# Residue Replacements in a Minibinder for a Mixed Greasy and Polar Site on a CUB Domain-Containing Protein

The target is a CUB domain-containing protein from Laurasiatheria; the sequence below may be only one of its domains.

Target sequence: MKLGSAILWALLLSTATLVSGAWNRRSRSCGGVLRDPPGKIFNSDGPQKDCVWTIKVKPHFHVVLAIPPLNLSCGKEYVELLDGPPGSEIIGKICGGISLVFRSSSNIATIKYLRTSGQRASPFHIYYYADPEGKWPGIGTRSWALPCSCLAVWGMGMRLCP

The site poses two chemical demands at once. Greasy side chains such as I91, I94, L100, V101, L146 and W144 favor partners that shed water easily. Among them run polar backbone groups, notably from I91 to S99, and charged residues such as K93, E89 and R103, which lose water at a cost unless a partner compensates them. A binder must cover the first kind of surface without leaving the second unsatisfied.

The starting template is a minibinder of 90 residues.

Starting binder sequence: QEFPSYEERLEQFLEALRNPEYIKNLPIGEEAIFFEVEESEEAAKEALKRAQEAFEEVRKKHPELLKNYRVRARKSKKSGRYYIFLTVEE

The two are predicted to dock like this:
Amino acid sequence: MKLGSAILWALLLSTATLVSGAWNRRSRSCGGVLRDPPGKIFNSDGPQKDCVWTIKVKPHFHVVLAIPPLNLSCGKEYVELLDGPPGSEIIGKICGGISLVFRSSSNIATIKYLRTSGQRASPFHIYYYADPEGKWPGIGTRSWALPCSCLAVWGMGMRLCP
Amino acid sequence: QEFPSYEERLEQFLEALRNPEYIKNLPIGEEAIFFEVEESEEAAKEALKRAQEAFEEVRKKHPELLKNYRVRARKSKKSGRYYIFLTVEE
């Protein structure tokens, strides 16, 4: 049996282990203030029905959210997006089915997750980054790399980040 | 892998508007599903027209399910950006 095959299997297992470790860290957060773009938020099941994340970037930057299709139980759980701190204008509510990009008007954006009583929270992630002040570059014509919490695999490209 | 482009995201939104089972399970309220239009008021009017045409096709096929649903546009007072959204009106 070739030694190269055994090494390849070991590398694949190590990669899967690192991905699993990132998942475990997500279960400890229901909301908070996030200041270190780029990054992502995770939602996981827990005792709290409502979770509020406020993303605050440097002055003269904007928050950009990249929201992959969420897989929420529509009608029973949803995400509100706010342009600013909590209490700001609600831009909309989503539960999944589409990909969205949102750029805040200031350096603050808020994501609020809500669910009905008894509903188990569906896992999801939303990516955030800072974008410098100035003319909007036309997000539809620009490729945005999804932020990756798997720093150890950065050289392998974004398509390997769970 | 790159995040979907504006046109790809718009097409996903239009397809969601054509799916009656998806629509009936959306959150209750005026802003049940939305799409942020980039650039200009003219682009917002064109996107709204496409969204209304897509939705009217499915509403005509499912009139009892979708009779109170509407596709609207909104301009944010804070950012000046336009959003296309599906809402329930009485």

Structures and binding effects alike are computed, judged from modelled complexes and how well their interfaces score; nothing is measured.

## 1. S5I/Q12E/E36P

S5, in the binder's N-terminal loop, has no steady target contact. Q12, in helix 1, packs against target I98 and hydrogen-bonds to the side chain and backbone of S99. E36, in strand 1, lies against target F102. The S5I/Q12E/E36P mutant is set against the template, and its predicted binding is found to be far inferior, so the template stands. The model settles on no reliable placement, and new contacts cannot be read. Proline fits poorly within a strand, which may contribute, but the three replacements are not separated.

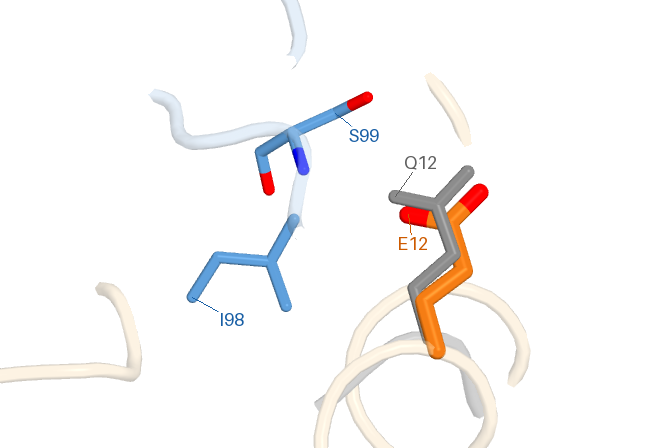
Q12E, with the old side chain in gray, the new one in orange and target residues I98 and S99 in blue; the mutant is laid onto the earlier pose. Throughout, dashed lines are the polar contacts of just the one model drawn; only those that persist from model to model count as bonds in the text.

## 2. F3L/S5N/A32V

F3, in the N-terminal loop, packs against target A66, I67, P68, S99, L100, V101 and L146, and pairs backbone to backbone with W144. S5 has no steady contact, and A32, in strand 1, only grazes target K93. The F3L/S5N/A32V mutant is predicted to engage the target less strongly than the template does, and it is set aside. L3 keeps the backbone pairing but loses I67, P68, S99 and L100. N5 makes slight contact with G140, and V32 with K93, I94 and C95. Leucine's smaller, ringless side chain probably covers less greasy surface.

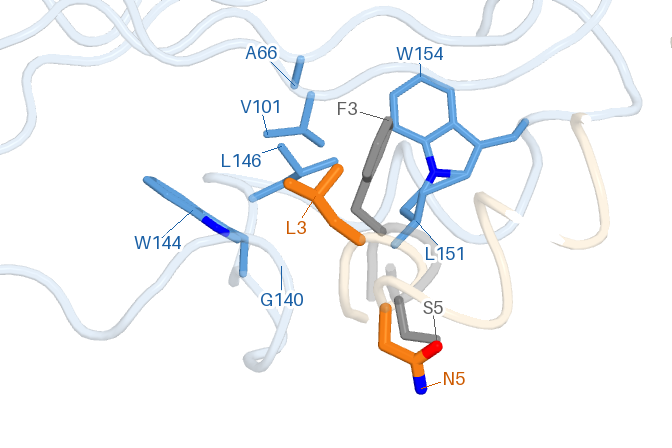
F3L and S5N, with target residues A66, V101, G140, W144, L146, L151 and W154.

## 3. E2L/F3K/E36Y

E2, in the N-terminal loop, packs against target S143. F3 makes the broad greasy contacts described above, and E36 lies against F102. E2L/F3K/E36Y is predicted to weaken binding to the target, and the template is kept. The binder shifts in the model. K3 now forms a salt bridge with target D131 and packs against W136, L2 meets W144, and Y36 keeps F102 while its side chain hydrogen-bonds to the backbone of R103. Lysine's charge is likely a poor substitute for a greasy ring, though the other replacements may also matter.

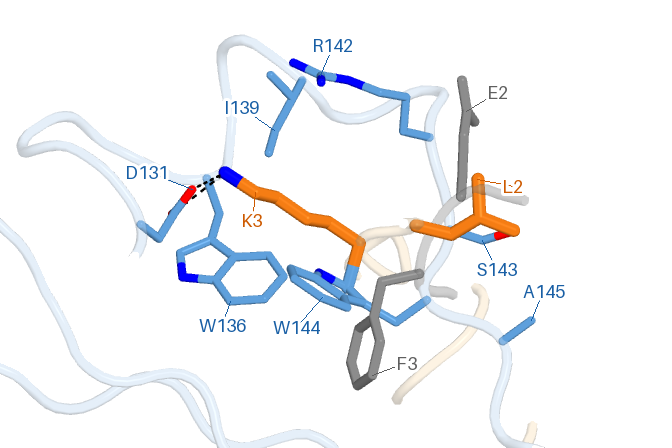
F3K and E2L, with target residues D131, W136, I139, R142, S143, W144 and A145; the old binder is laid onto the new pose.

## 4. Y22T/N25I

Y22, in helix 2, packs against target G96 and its side chain hydrogen-bonds to that residue's backbone. N25, in the following loop, packs against target C74 and pairs backbone to backbone with G75. On this prediction, Y22T/N25I would make binding weaker, and the template is unchanged. T22 loses steady contact and I25 merely grazes C74. The pose shifts: K24 and L26 gain contacts around C74, while F3 gives up A66, I67 and P68. Threonine is probably too short to replace the tyrosine ring.

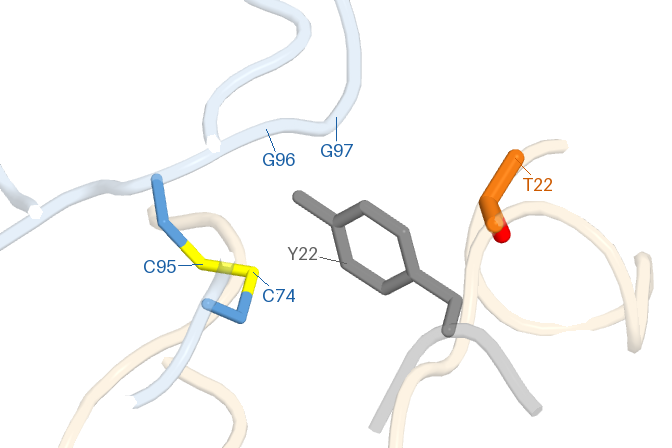
Y22T, with target residues C74, C95, G96 and G97.

## 5. Q12A/E31T/F34I

Q12 makes its contacts with target I98 and S99. E31, in strand 1, pairs backbone to backbone with target K93, and its neighbor F34 packs against L81, I91, G92, I94 and L100. The Q12A/E31T/F34I mutant is set against the template, and its predicted binding is found to be far inferior; the template is retained. Again the model offers no dependable placement. Alanine cannot reproduce the side-chain hydrogen bonds of Q12, but nothing here shows which replacement does the damage.

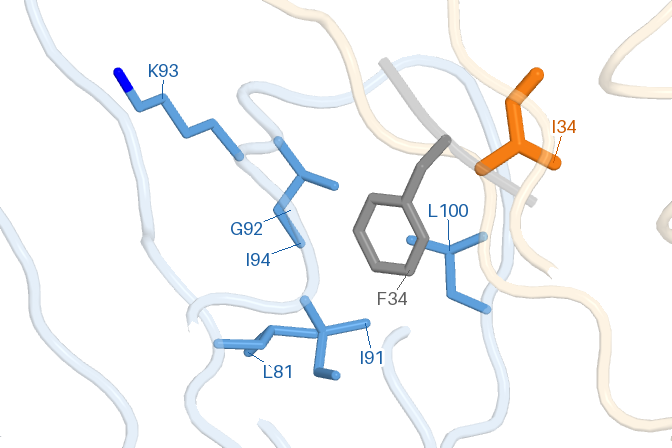
F34I, with target residues L81, I91, G92, K93, I94 and L100; the mutant is laid onto the earlier pose.

## 6. A32Q/Y83F/F85Y

A32 only grazes target K93. Y83, in strand 3, packs against target I91, while F85, in the same strand, has no steady contact. The A32Q/Y83F/F85Y mutant is predicted to engage the target more strongly than the template does, and it becomes the new template. The side chain of Q32 hydrogen-bonds to the backbone of target C95, and that of Y85 to the backbone of I91. F83 reaches F102 as well as I91. The new polar groups plausibly compensate the target's exposed backbone, although the three contributions are not isolated.

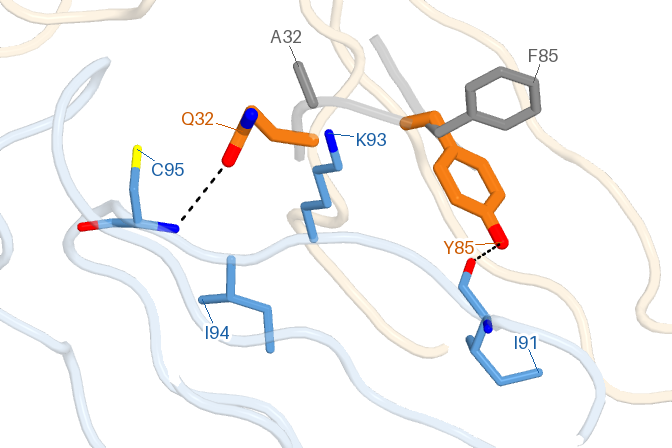
A32Q and F85Y, with target residues I91, K93, I94 and C95.

## 7. E36Y/F83M

In this template E36 packs against target V101, and F83 against I91 and F102. E36Y/F83M is predicted to weaken binding to the target severely, and the template is kept. No trustworthy placement emerges, so the fate of these contacts is unknown. Methionine is greasy but lacks the aromatic ring that F83 sets beside F102, which may matter; the pair leaves the cause unresolved.

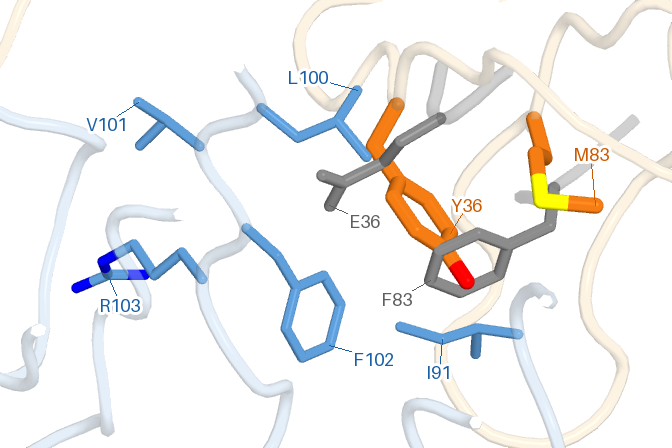
E36Y and F83M, with target residues I91, L100, V101, F102 and R103.

## 8. F3I/S76H

F3 now packs against target A66, I67, P68, S99, V101, Y127, W144 and L146, and still pairs backbone to backbone with W144. S76, in strand 2, only grazes E89 and I91. On this prediction, F3I/S76H would make binding weaker, and the template stands. I3 retains V101, W144 and L146 but loses the other contacts and the backbone pairing, while H76 packs against I91. Q1 also loses its backbone pairing with L146. Isoleucine, smaller than phenylalanine and ringless, probably covers too little of this surface.

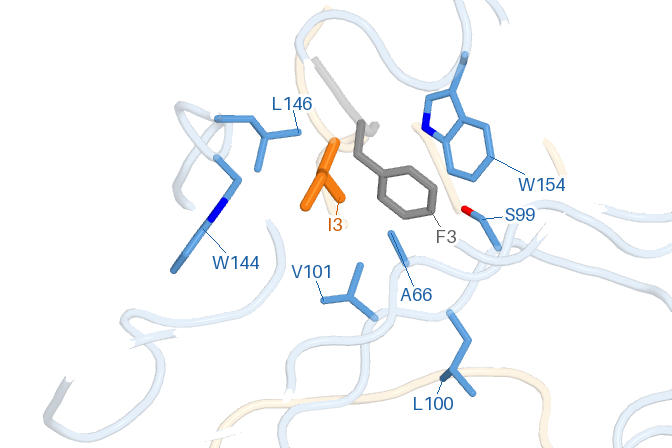
F3I, with target residues A66, S99, L100, V101, W144, L146 and W154.

## 9. Q32A/I33E

The side chain of Q32 hydrogen-bonds to the backbone of target C95. I33, next to it in strand 1, packs against target G92, I94 and L100 and pairs backbone to backbone with K93. The Q32A/I33E mutant is set against the template, and its predicted binding is found to be far inferior, so nothing is carried forward. A32 and E33 both merely graze K93, and Y85 loses its hydrogen bond to the backbone of I91. Glutamate's charge is probably costly to place against the greasy surface that I33 covers.

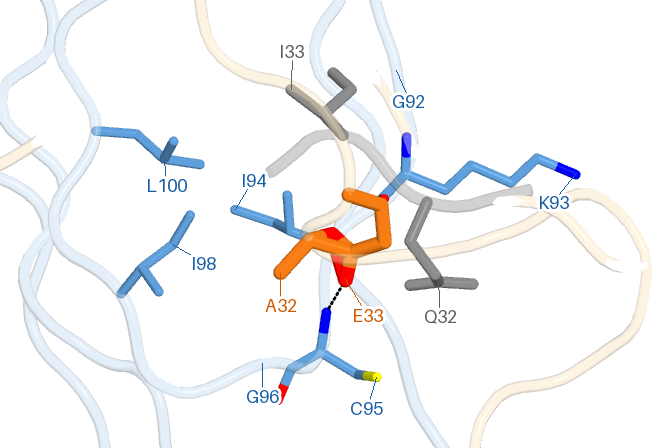
I33E and Q32A, with target residues G92, K93, I94, C95, G96, I98 and L100.

## 10. Y22R/E31D/I33Q

Y22 packs against target G96 and G97, E31 grazes K93, and I33 makes the greasy and backbone contacts just described. The Y22R/E31D/I33Q mutant is predicted to engage the target less strongly than the template does, and the template remains. The pose shifts. The side chain of Q33 hydrogen-bonds to the backbone of target G96 and I98, D31 pairs backbone to backbone with K93, and R22 barely reaches G97 and I98. F3 loses A66 and I67. The new polar contacts perhaps do not repay the greasy ones given up.

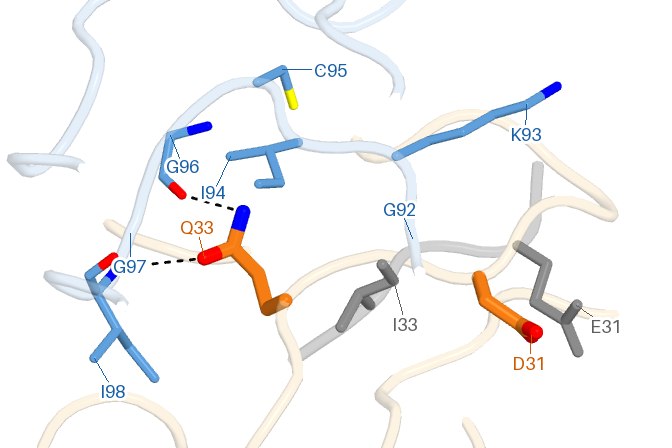
I33Q and E31D, with target residues G92, K93, I94, C95, G96, G97 and I98.

## 11. E2Y/Q32E

E2 hydrogen-bonds to target S143, and the side chain of Q32 to the backbone of C95. E2Y/Q32E is predicted to weaken binding to the target, and the template is unchanged. Y2 spreads over S143, W144 and A145, a wider contact than E2 has. E32 loses the hydrogen bond at C95 and instead pairs backbone to backbone with K93. A negative charge may suit this stretch less well than glutamine's neutral amide, though Y2 could also play a part.

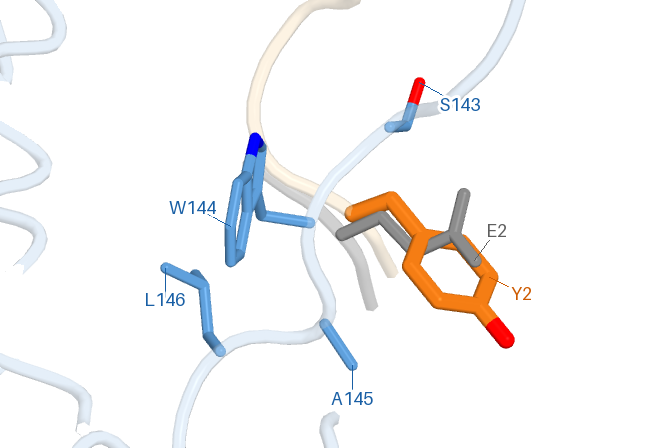
E2Y, with target residues S143, W144, A145 and L146.

## 12. E2P/I28P/I33L

E2 hydrogen-bonds to target S143. I28, in the loop before strand 1, has no steady contact, and I33 packs against G92, I94 and L100 while pairing with the K93 backbone. On this prediction, E2P/I28P/I33L would make binding stronger, and the mutant becomes the new template. Yet the listed contacts shrink: P2 grazes A145, P28 touches nothing steadily, and L33 packs only against I98. The contacts therefore do not explain the gain. Prolines can stiffen loops, which is one possible contribution.

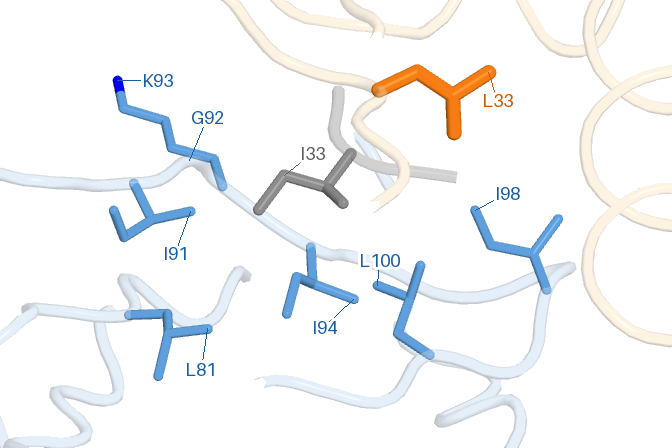
I33L, with target residues L81, I91, G92, K93, I94, I98 and L100.

## 13. F34L/K75R

F34 packs against target L81, I91, G92, I94 and L100. K75, in strand 2, has no steady contact. The F34L/K75R mutant is set against the template, and its predicted binding is found to be superior; it becomes the new template. L34 only grazes I98, S99 and L100, and R75 still touches nothing steadily. Contacts appear at the N-terminus instead, where Q1 pairs backbone to backbone with target L146 and packs against L151, and P4 packs against W154. The replaced residues' own contacts do not account for the improvement.

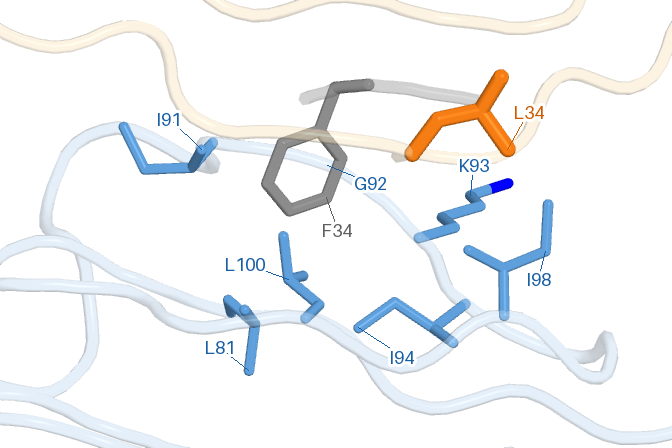
F34L, with target residues L81, I91, G92, K93, I94, I98 and L100.

## 14. Q1G/F55Y

Q1, at the start of the N-terminal loop, pairs with the L146 backbone, packs against target L151 and L160, and hydrogen-bonds through its side chain to the backbone of L160. F55, in helix 3, has no steady contact. The Q1G/F55Y mutant is predicted to engage the target far less strongly than the template does, and it is dropped. G1 barely touches R159, and Y55 still makes no steady contact. Farther away, E30 loses a salt bridge with K93 and Q32 a hydrogen bond to the backbone of G96. Glycine has no side chain with which to replace Q1's contacts, a likely part of the loss.

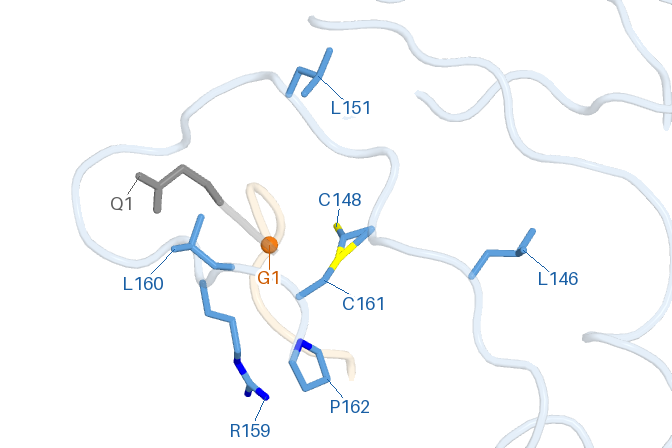
Q1G, with target residues L146, C148, L151, R159, L160, C161 and P162.

## 15. Q32A/L33E/K61E

The side chain of Q32 hydrogen-bonds to the backbone of target C95 and G96. L33 now packs against I91, G92, I94 and L100 and pairs with the K93 backbone. K61, in helix 3, has no steady contact. Q32A/L33E/K61E is predicted to weaken binding to the target severely, and the template is kept. The pose shifts: A32 grazes K93, E33 packs against I98, and E61 touches nothing steadily. F3 gains A66, I67 and L100, but Q1 loses L146, L151 and L160. A charge at position 33 again seems ill-matched to greasy surroundings, although Q32A accompanies it here too.

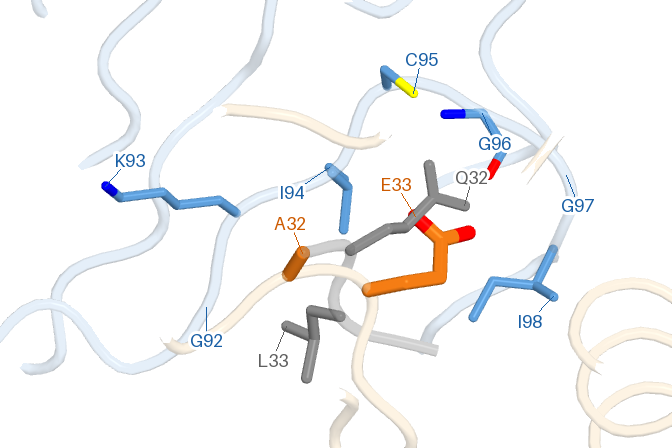
L33E and Q32A, with target residues G92, K93, I94, C95, G96, G97 and I98.

## 16. A16Q/Y22W/E36K

A16, in helix 1, packs against target I98, and Y22 against G97 and I98. E36 packs against F102 and W136, and its side chain hydrogen-bonds to the backbone of R103. On this prediction, A16Q/Y22W/E36K would make binding weaker, and the template stands. Q16 keeps I98 and adds hydrogen bonds to S99, while W22 preserves the contacts of Y22. K36 retains only F102. Lysine's positive charge near target R103 is a plausible liability, but the replacements are not tested singly.

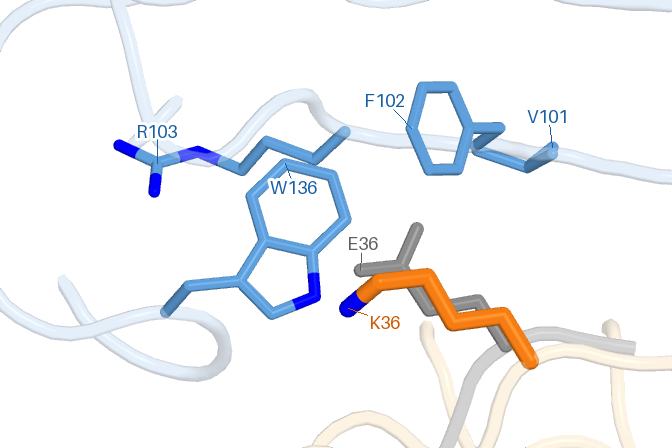
E36K, with target residues V101, F102, R103 and W136.

## 17. E15N/L65E

E15, in helix 1, and L65, in a loop, have no steady target contact. The E15N/L65E mutant is set against the template, and its predicted binding is found to be indistinguishable, so the template is retained. N15 and E65 make no steady contact either. Q1 loses its backbone pairing with L146 and R81 its packing against W136, with no clear effect on the prediction. Positions away from the interface probably have little direct leverage.

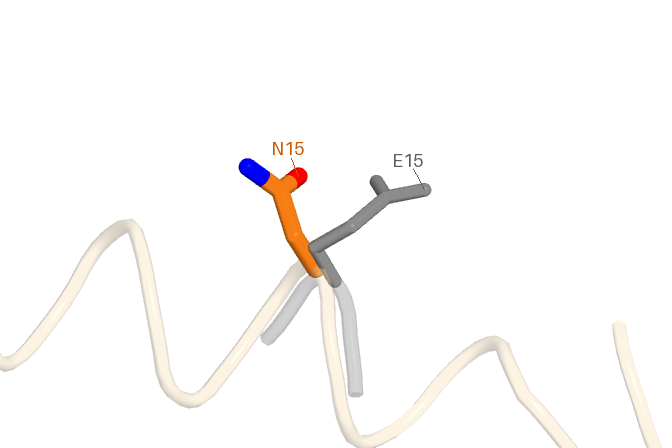
E15N, with no target residue close enough to be drawn.

## The best design and what this target wants

The overall best is the F34L/K75R mutant, which also carries E2P, I28P, A32Q, I33L, Y83F and F85Y. Its predicted binding is far stronger than the starting design's, though whether it binds in reality is unknown.

Final binder sequence: QPFPSYEERLEQFLEALRNPEYIKNLPPGEEQLLFEVEESEEAAKEALKRAQEAFEEVRKKHPELLKNYRVRARRSKKSGRYFIYLTVEE

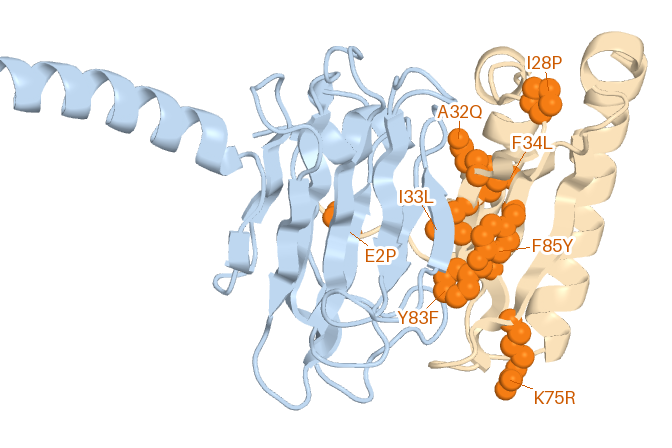
The whole final complex, with the target in pale blue, the binder in pale orange and the side chains that differ from the start as orange spheres.

The predictions favor a large aromatic side chain at binder position 3, against target V101, W144 and L146; leucine, isoleucine and lysine all accompany losses there. Position 33 favors a greasy residue facing I91, I94 and L100. Leucine arrives with a gain, glutamine with a loss and glutamate with two severe ones, always alongside other replacements.

Beside it, position 32 favors a neutral polar side chain that can reach the backbone of C95 and G96. Alanine, valine and glutamate fare worse in their combinations. In strand 3, F83 against I91 and F102 and Y85 at the I91 backbone arrive together in a favorable mutant. Q1 appears valuable for its side chain's reach to L151 and L160, since its backbone pairing with L146 comes and goes without a consistent effect.

Other lessons are less certain. Glutamate at position 36, tyrosine at 22 and glutamine at 12 survive every replacement tried, but always in combinations. At position 34, leucine appears in a gain and isoleucine in a severe loss, neither isolated.

What the predictions advise against is clearest for charge placed on greasy surface, at positions 3 and 33. They also caution against counting contacts: two favorable mutants lose contacts at the very positions replaced, while several unfavorable ones gain new hydrogen bonds or packing.